# A minibinder against a pseudouridine synthase, round by round

The surface this binder covers, on a pseudouridine synthase from Erysipelotrichales, is a patch of loops and helices where a tyrosine and a proline lie beside several acidic side chains.

Target sequence: MKASEILILNKQGTKKQVKKAIKAGKVIYNGQTLAEDIEIEEGLLTCQGHVMDLHPLKYYILNKPTGYICDAKSTKYVPVDTLLPAKQLHYVGRLDQNTTGLLLVTNDLKLRKKLILPSYHVEKTYAFSCLYPLTQEDLNFFEEGIIIDHQVRCQSAKVILSDATHGTITIHEGKYHEIRKMFLSLDNQIVTLKRIAFGPLSLGLLPEGDYRPLTQEEIMALKEAVS

Starting binder: DEIVEEVRQEIEELEQLEEEVEQRMEESGGDSEEDERELLFIRYQKRIMREFLYRVDKGEDGEEVFRDFMRDLEEAMRAMQQ

The predicted pose of the binder on its target:
Amino acid sequence: MKASEILILNKQGTKKQVKKAIKAGKVIYNGQTLAEDIEIEEGLLTCQGHVMDLHPLKYYILNKPTGYICDAKSTKYVPVDTLLPAKQLHYVGRLDQNTTGLLLVTNDLKLRKKLILPSYHVEKTYAFSCLYPLTQEDLNFFEEGIIIDHQVRCQSAKVILSDATHGTITIHEGKYHEIRKMFLSLDNQIVTLKRIAFGPLSLGLLPEGDYRPLTQEEIMALKEAVS
Amino acid sequence: DEIVEEVRQEIEELEQLEEEVEQRMEESGGDSEEDERELLFIRYQKRIMREFLYRVDKGEDGEEVFRDFMRDLEEAMRAMQQ
Repeated sequence: MKASEILILNKQGTKKQVKKAIKAGKVIYNGQTLAEDIEIEEGLLTCQGHVMDLHPLKYYILNKPTGYICDAKSTKYVPVDTLLPAKQLHYVGRLDQNTTGLLLVTNDLKLRKKLILPSYHVEKTYAFSCLYPLTQEDLNFFEEGIIIDHQVRCQSAKVILSDATHGTITIHEGKYHEIRKMFLSLDNQIVTLKRIAFGPLSLGLLPEGDYRPLTQEEIMALKEAVS
Repeated sequence: DEIVEEVRQEIEELEQLEEEVEQRMEESGGDSEEDERELLFIRYQKRIMREFLYRVDKGEDGEEVFRDFMRDLEEAMRAMQQ
């Protein structure tokens, strides 16, 4: 990452102010004045005596509990933000307050924008339970694309049952309450819904309510999914 | 035969009940969770009964079709007891 970008993300100023600070000799790299806006991966970078975080872009997954909402300003439900390690993290998509599981958060706004865009068709897999048994005809409707909101045809969804009321569903879009509306269109109802995968990411053994940073391999896989 | 006719009659009775629940909801402003749950159950029952009639009409094995139908109905009835 360019030194100037690191300084901006470390809140040292605007692009203009940061470039001026470099030119004025206020930026030190490994004990020497930084003369040019070079790529920096490791070492000690200071600006006006303050030590910079060389990896200012942050990527976490949270295993979201039920009852938490993806809205920092909500007063009705507890914001998921209360479970996160920092305040400037943005949700990559949203989970309903009664949906649990994998929530990706980041301050990498360019990547976030791409991951949310429907044109990239980022795959999402949920574990579900429903109120009434699903029939073979219901499974056929999922594959054909269910009509929601009276006129909106969803893309094909892959359903794999573990029994008549439990399974996984994989979708490639993120319409508002899409899965819940699919089940309503079948005269059925979601009872539990948990996101277990988002693109190349899986929830794995991460405990409910816990978060972890992404590995470098996971970050690269996300960038490849939208390239 | 007799089972097919009984299912058709039950669908008609459920359609009438569905209309009664819908009217009750409209009159109350649609805020009853109880009415919404009842309506969902009525519609689900009609759905699996129509599927039963369709499979029988297509010539599928009557014992298998009836077994599937009764299993789904019994499980849905248990879910309503929660």

The binder has 82 residues and meets the target with its second and third helices. Every residue numbered above 130 belongs to the target. All structures and binding outcomes here are computed, not measured. Each round modifies the parent sequence, the best design so far.

## Isoleucine in place of Phe41, tryptophan in place of Arg47, phenylalanine in place of Ala76

Phe41 and Ala76 rest against the target's Tyr132, while Arg47, on helix 2, forms salt bridges with Asp138 and Asp187. How do these substitutions affect binding strength?

Prediction: It decreases sharply, and no reliable complex emerges. Lost charge pairing and crowding around Tyr132 are both plausible causes.

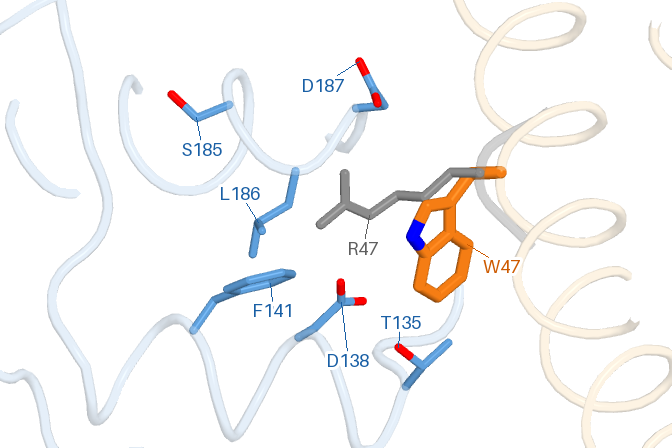
Tryptophan (orange) in place of Arg47 (gray), overlaid on the parent's pose, with target residues including Asp138 and Asp187 in blue. These views use one predicted model apiece and draw its polar contacts as dashes; the text counts only contacts that most of the models share.

## Threonine in place of Asp72

Asp72, on helix 3, lies against Pro133. Would threonine make a poorer binder?

Prediction: No, a better one, and it becomes the parent sequence. Thr72 keeps the proline contact, although Tyr44 stops packing there. Shedding a negative charge near an acidic surface probably helps.

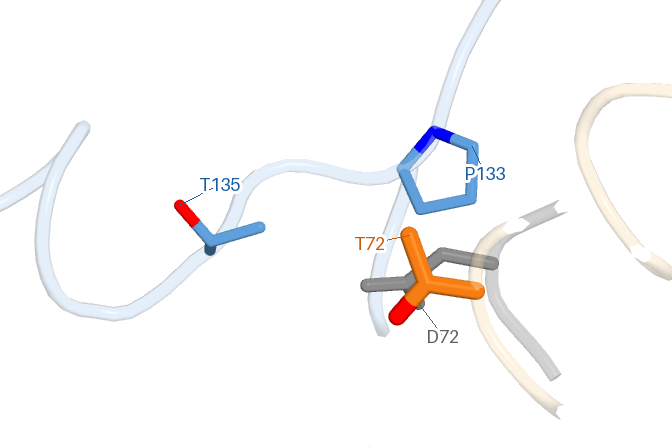
Threonine in place of Asp72, with target Pro133 and Thr135.

## Methionine in place of Phe41, valine in place of Tyr44

Both helix 2 residues touch Tyr132; Tyr44 also meets Asp187 and hydrogen-bonds to Pro133's backbone. True or false: variant and parent bind about equally?

Prediction: False; the variant binds far worse, with no dependable placement. Valine cannot make tyrosine's hydrogen bond, though either lost ring could matter.

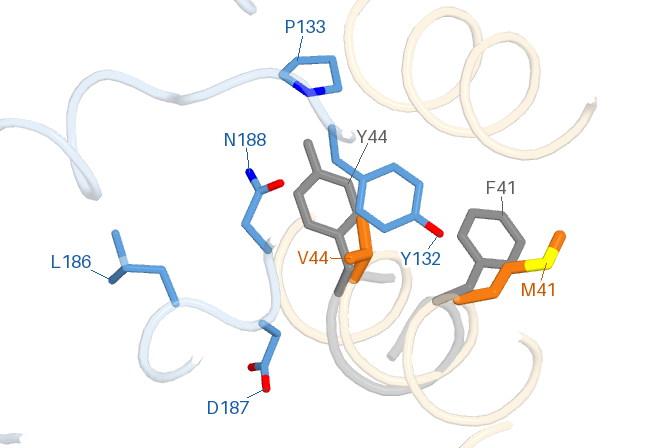
Valine at 44 and methionine at 41, overlaid on the parent's pose near Tyr132 and Pro133.

## Glutamine in place of Glu36, asparagine in place of Ala79

Glu36 makes no lasting target contact; Ala79, on helix 3, touches Leu131 and Tyr132. What happens to binding strength?

Prediction: It is essentially unaffected, and the parent stays. Asn79 trades alanine's packing for a hydrogen bond to Leu131's backbone, apparently an even exchange.

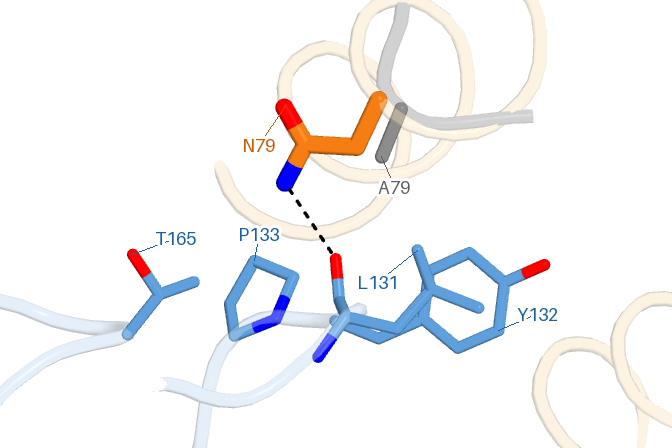
Asparagine in place of Ala79, with target Leu131 and Tyr132.

## Asparagine in place of Arg43, valine in place of Thr72, aspartate in place of Glu75

Arg43 leans on Asp187, and Thr72 and Glu75 on Pro133. Would this variant be a poorer binder?

Prediction: Yes, a poorer one. Asn43 still meets Asp187, but Val72 and Asp75 only graze Pro133, and Ala79 leaves Leu131. Helix 3 seems looser, though no single substitution can be blamed.

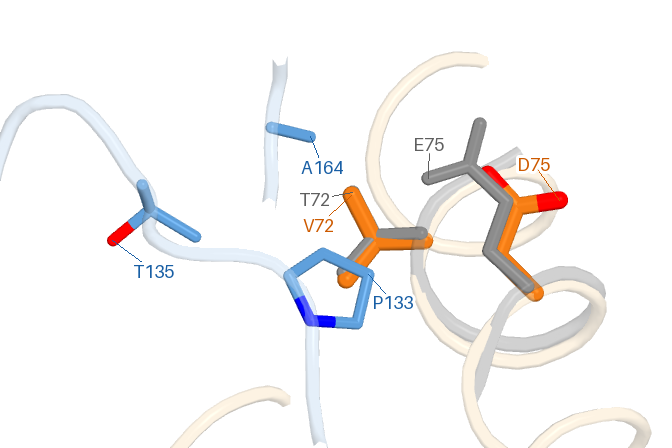
Valine at 72 and aspartate at 75, with target Pro133, Thr135 and Ala164.

## Leucine in place of Phe41

Phe41 sits against Tyr132. True or false: leucine serves about equally well?

Prediction: False; the variant binds worse. Leucine still reaches Tyr132, but Ala79 loses Leu131. A flat aromatic ring probably fits the tyrosine better than a branched chain does.

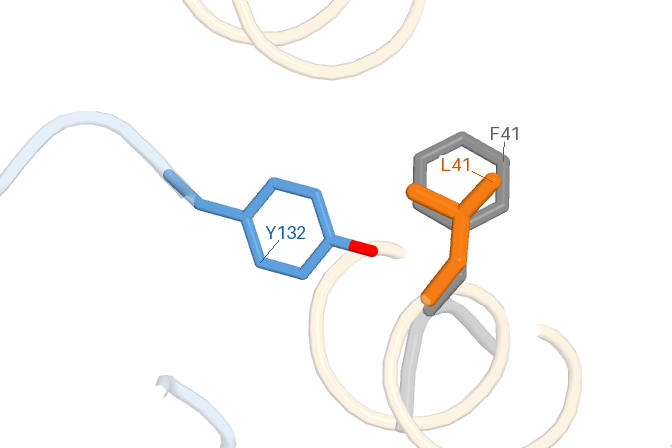
Leucine in place of Phe41, with target Tyr132.

## Tyrosine in place of Arg43

Arg43, on helix 2, lies along Asp187. What is the impact on binding strength?

Prediction: It falls steeply, leaving no convincing complex. The acidic neighbour likely suits a flexible, positive side chain better than a bulky neutral ring.

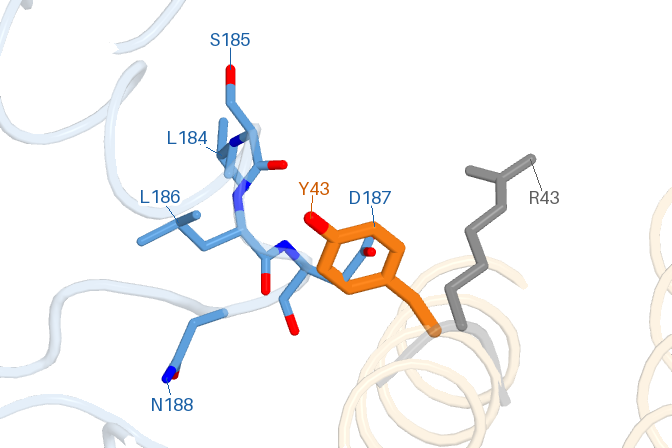
Tyrosine in place of Arg43, overlaid on the parent's pose near Asp187 and Asn188.

## Arginine in place of Tyr44, histidine in place of Glu51, tryptophan in place of Ala76

Tyr44 and Ala76 contact Tyr132; Glu51, on helix 2, hydrogen-bonds to Thr135 and touches Glu137. Would binding suffer?

Prediction: Yes, severely, and the binder finds no settled position. Losing Tyr44's bond to Pro133 or forcing tryptophan into alanine's space might be responsible.

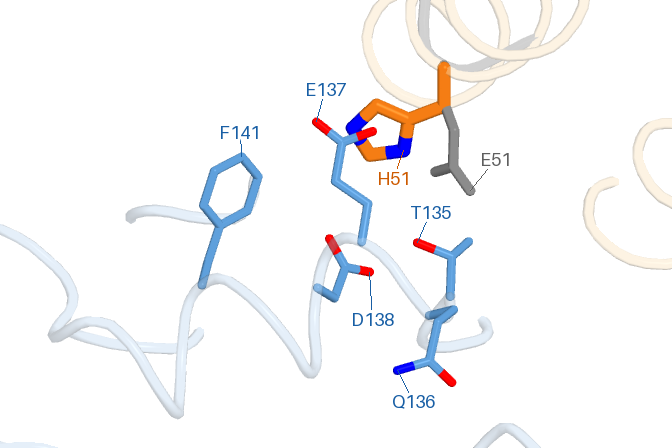
Histidine in place of Glu51, overlaid on the parent's pose near Thr135 and Glu137.

## Glutamate in place of Arg47, glycine in place of Ala76

Arg47 pairs with Asp138 and Asp187, and Ala76 touches Tyr132. True or false: binding stays about the same?

Prediction: False; it is far worse, with no trustworthy arrangement. Glutamate would likely repel both aspartates, and glycine may destabilize helix 3.

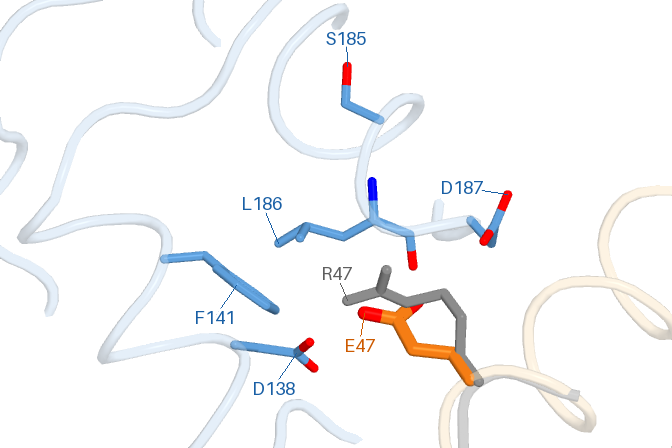
Glutamate in place of Arg47, overlaid on the parent's pose near Asp138 and Asp187.

## Isoleucine in place of Phe41

Phe41, which contacts Tyr132, now takes isoleucine with no accompanying substitution. How does binding strength respond?

Prediction: It decreases greatly. Ile41 hardly reaches Tyr132, and Thr72, Glu75 and Ala76 lose their contacts, although Met80 gains one with Tyr132. Branching close to the backbone may make isoleucine a worse stand-in for the ring than leucine, shifting helix 3.

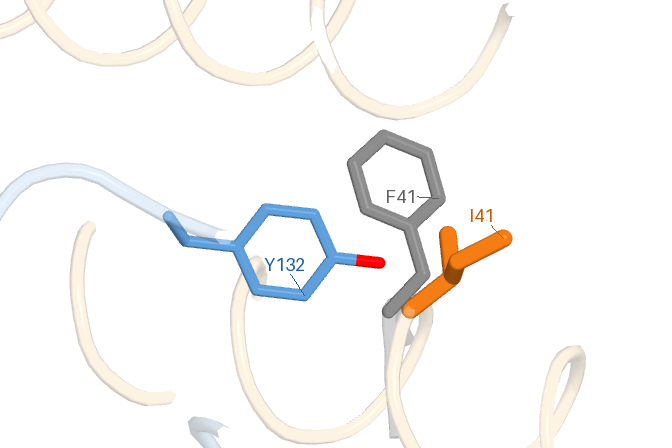
Isoleucine in place of Phe41, with target Tyr132.

## Leucine in place of Met25, glutamine in place of Glu51, asparagine in place of Ala79

Met25, on helix 1, has no stable target contact. Glu51 meets Thr135 and Glu137, and Ala79 meets Leu131 and Tyr132. Would these substitutions make a poorer binder?

Prediction: No, a better one, and all three carry forward. Gln51 hydrogen-bonds to Asp138 as well as Thr135, Asn79 bonds to Leu131's backbone, and Leu25 stays off the interface. Relief of repulsion near Glu137 is a plausible reason, though glutamine is never tested alone.

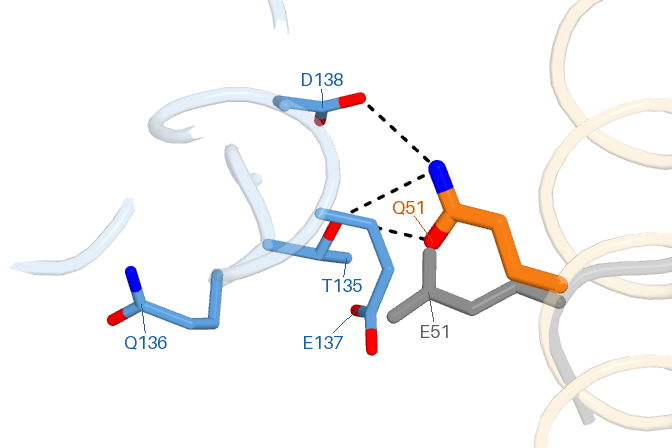
Glutamine in place of Glu51, with target Thr135, Glu137 and Asp138.

## Leucine in place of Tyr44, tryptophan in place of Arg47

Tyr44 and Arg47 hydrogen-bond to the backbones of Pro133 and Leu186, respectively. True or false: this variant matches the new parent?

Prediction: False; it binds much worse and cannot be placed reliably. Greasy side chains probably cannot replace those bonds or arginine's salt bridges.

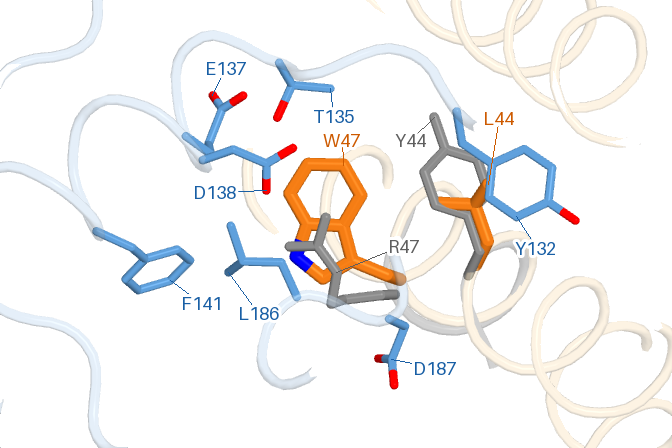
Tryptophan at 47 and leucine at 44, overlaid on the parent's pose near Tyr132, Asp138 and Asp187.

## Glutamate in place of Met70

Met70, on helix 3, makes no persistent target contact. What does this substitution do to binding strength?

Prediction: It decreases. Glu70 has no steady partner on the target either, so contacts do not explain the result.

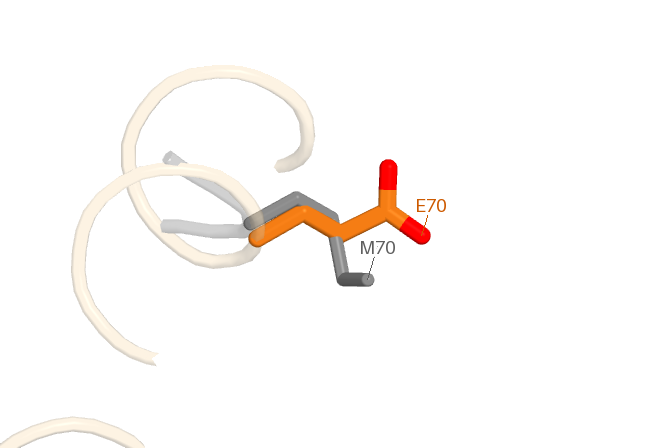
Glutamate in place of Met70, with no target residue near enough to draw.

## Leucine in place of Arg47, arginine in place of Met80

Arg47 bridges to Asp138 and Asp187; Met80, near the end of helix 3, just brushes Tyr132. Would this be a poorer binder?

Prediction: Yes, a far poorer one, without a credible complex. Lost salt bridges are the likely cause, though Arg80 may contribute.

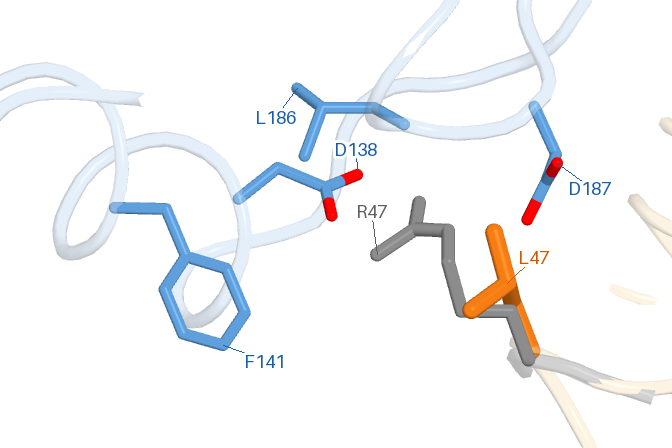
Leucine in place of Arg47, overlaid on the parent's pose near Asp138 and Asp187.

## Arginine in place of Tyr54, tyrosine in place of Met80

Tyr54, on helix 2, has no regular target partner, and Met80 only skims Tyr132. True or false: variant and parent bind about equally?

Prediction: False; the variant binds better and becomes the parent sequence. Arg54 forms a salt bridge with Glu137, while Tyr80 and Asn79 now press against Tyr132. Charge pairing, aromatic packing or both could supply the gain.

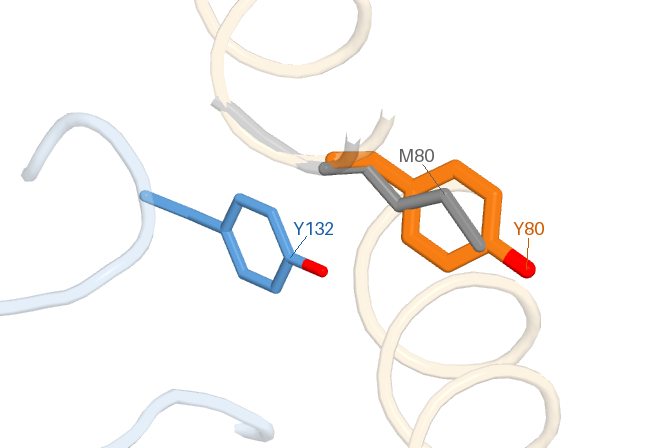
Tyrosine in place of Met80, with target Tyr132.

## Histidine in place of Ile48, phenylalanine in place of Tyr80

Ile48, on helix 2, scarcely meets Thr135; Tyr80 rests on Tyr132. How does binding strength change?

Prediction: It decreases. Phe80 retains Tyr132, and His48 contacts Thr135 and hydrogen-bonds to Asp138. Arg47 gains a bond to Ser185's backbone but loses its Asp138 salt bridge, while Tyr44 stops packing against Asp187, and Gln51 against Thr135. Histidine may compete with arginine for Asp138, though the missing hydroxyl at 80 could also matter.

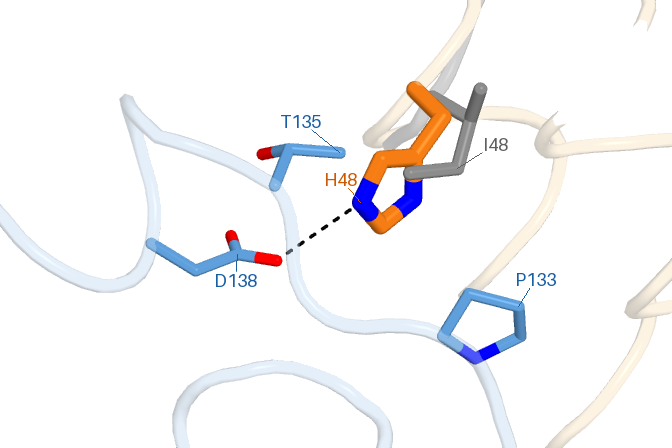
Histidine in place of Ile48, with target Pro133, Thr135 and Asp138.

## Tyrosine in place of Arg43, asparagine in place of Gln51, glutamine in place of Ala76

Arg43 touches Asp187, Gln51 bonds to Thr135 and Asp138, and Ala76 now only grazes Tyr132 and Pro133. Would binding be poorer?

Prediction: Yes, much poorer, with no clear docking arrangement. Tyrosine at 43 causes a comparable predicted loss alone, so this says little about the other two.

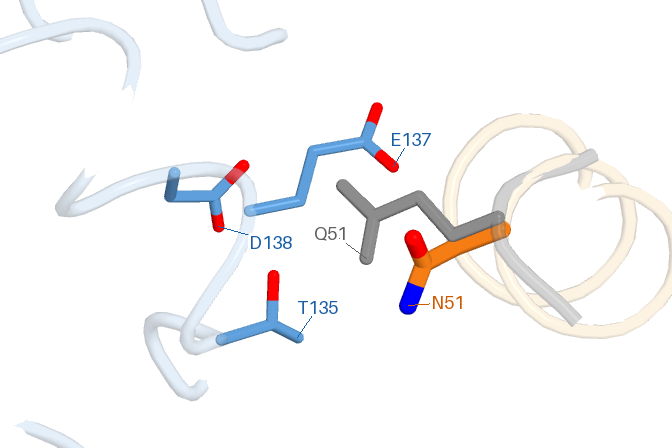
Asparagine in place of Gln51, overlaid on the parent's pose near Thr135, Glu137 and Asp138.

## What this target wants

The best design carries Leu25, Gln51, Arg54, Thr72, Asn79 and Tyr80. It has a confidently modelled interface and is predicted to bind far better than the starting binder.

Final sequence: DEIVEEVRQEIEELEQLEEEVEQRLEESGGDSEEDERELLFIRYQKRIMRQFLRRVDKGEDGEEVFRDFMRTLEEAMRNYQQ

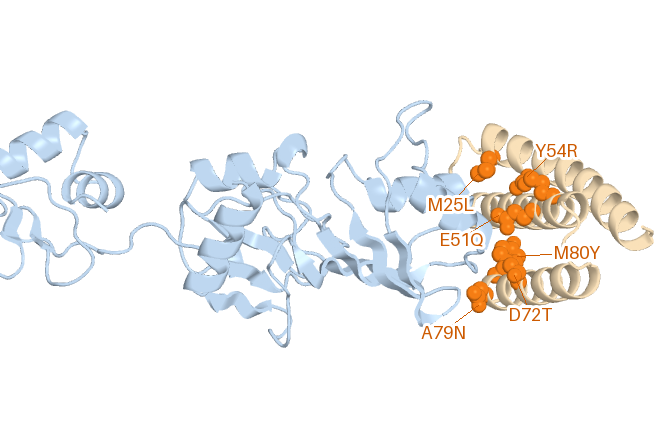
The final complex, with the target pale blue, the binder pale orange and side chains that differ from the start as orange spheres.

The predictions favor aromatic side chains around the target's Tyr132: Phe41, for which the evidence is most direct, Tyr44, which also bonds to Pro133's backbone, and Tyr80. Leu40 and Asn79 complete this packing, and neutral threonine at 72 suits the Pro133 edge better than aspartate.

Facing the acidic residues, they favor positive or neutral polar side chains: Arg43 by Asp187, Arg47 paired with Asp138, Gln51 bonding to Thr135 and Asp138, and Arg54 paired with Glu137. Of these positions, only 43 is tested alone.

They disfavor leucine or isoleucine at 41, tyrosine at 43 and glutamate at 70. Every variant that replaces Tyr44, Arg47 or the small Ala76 is predicted to bind far worse, so these are best kept, although each is only ever changed alongside other residues.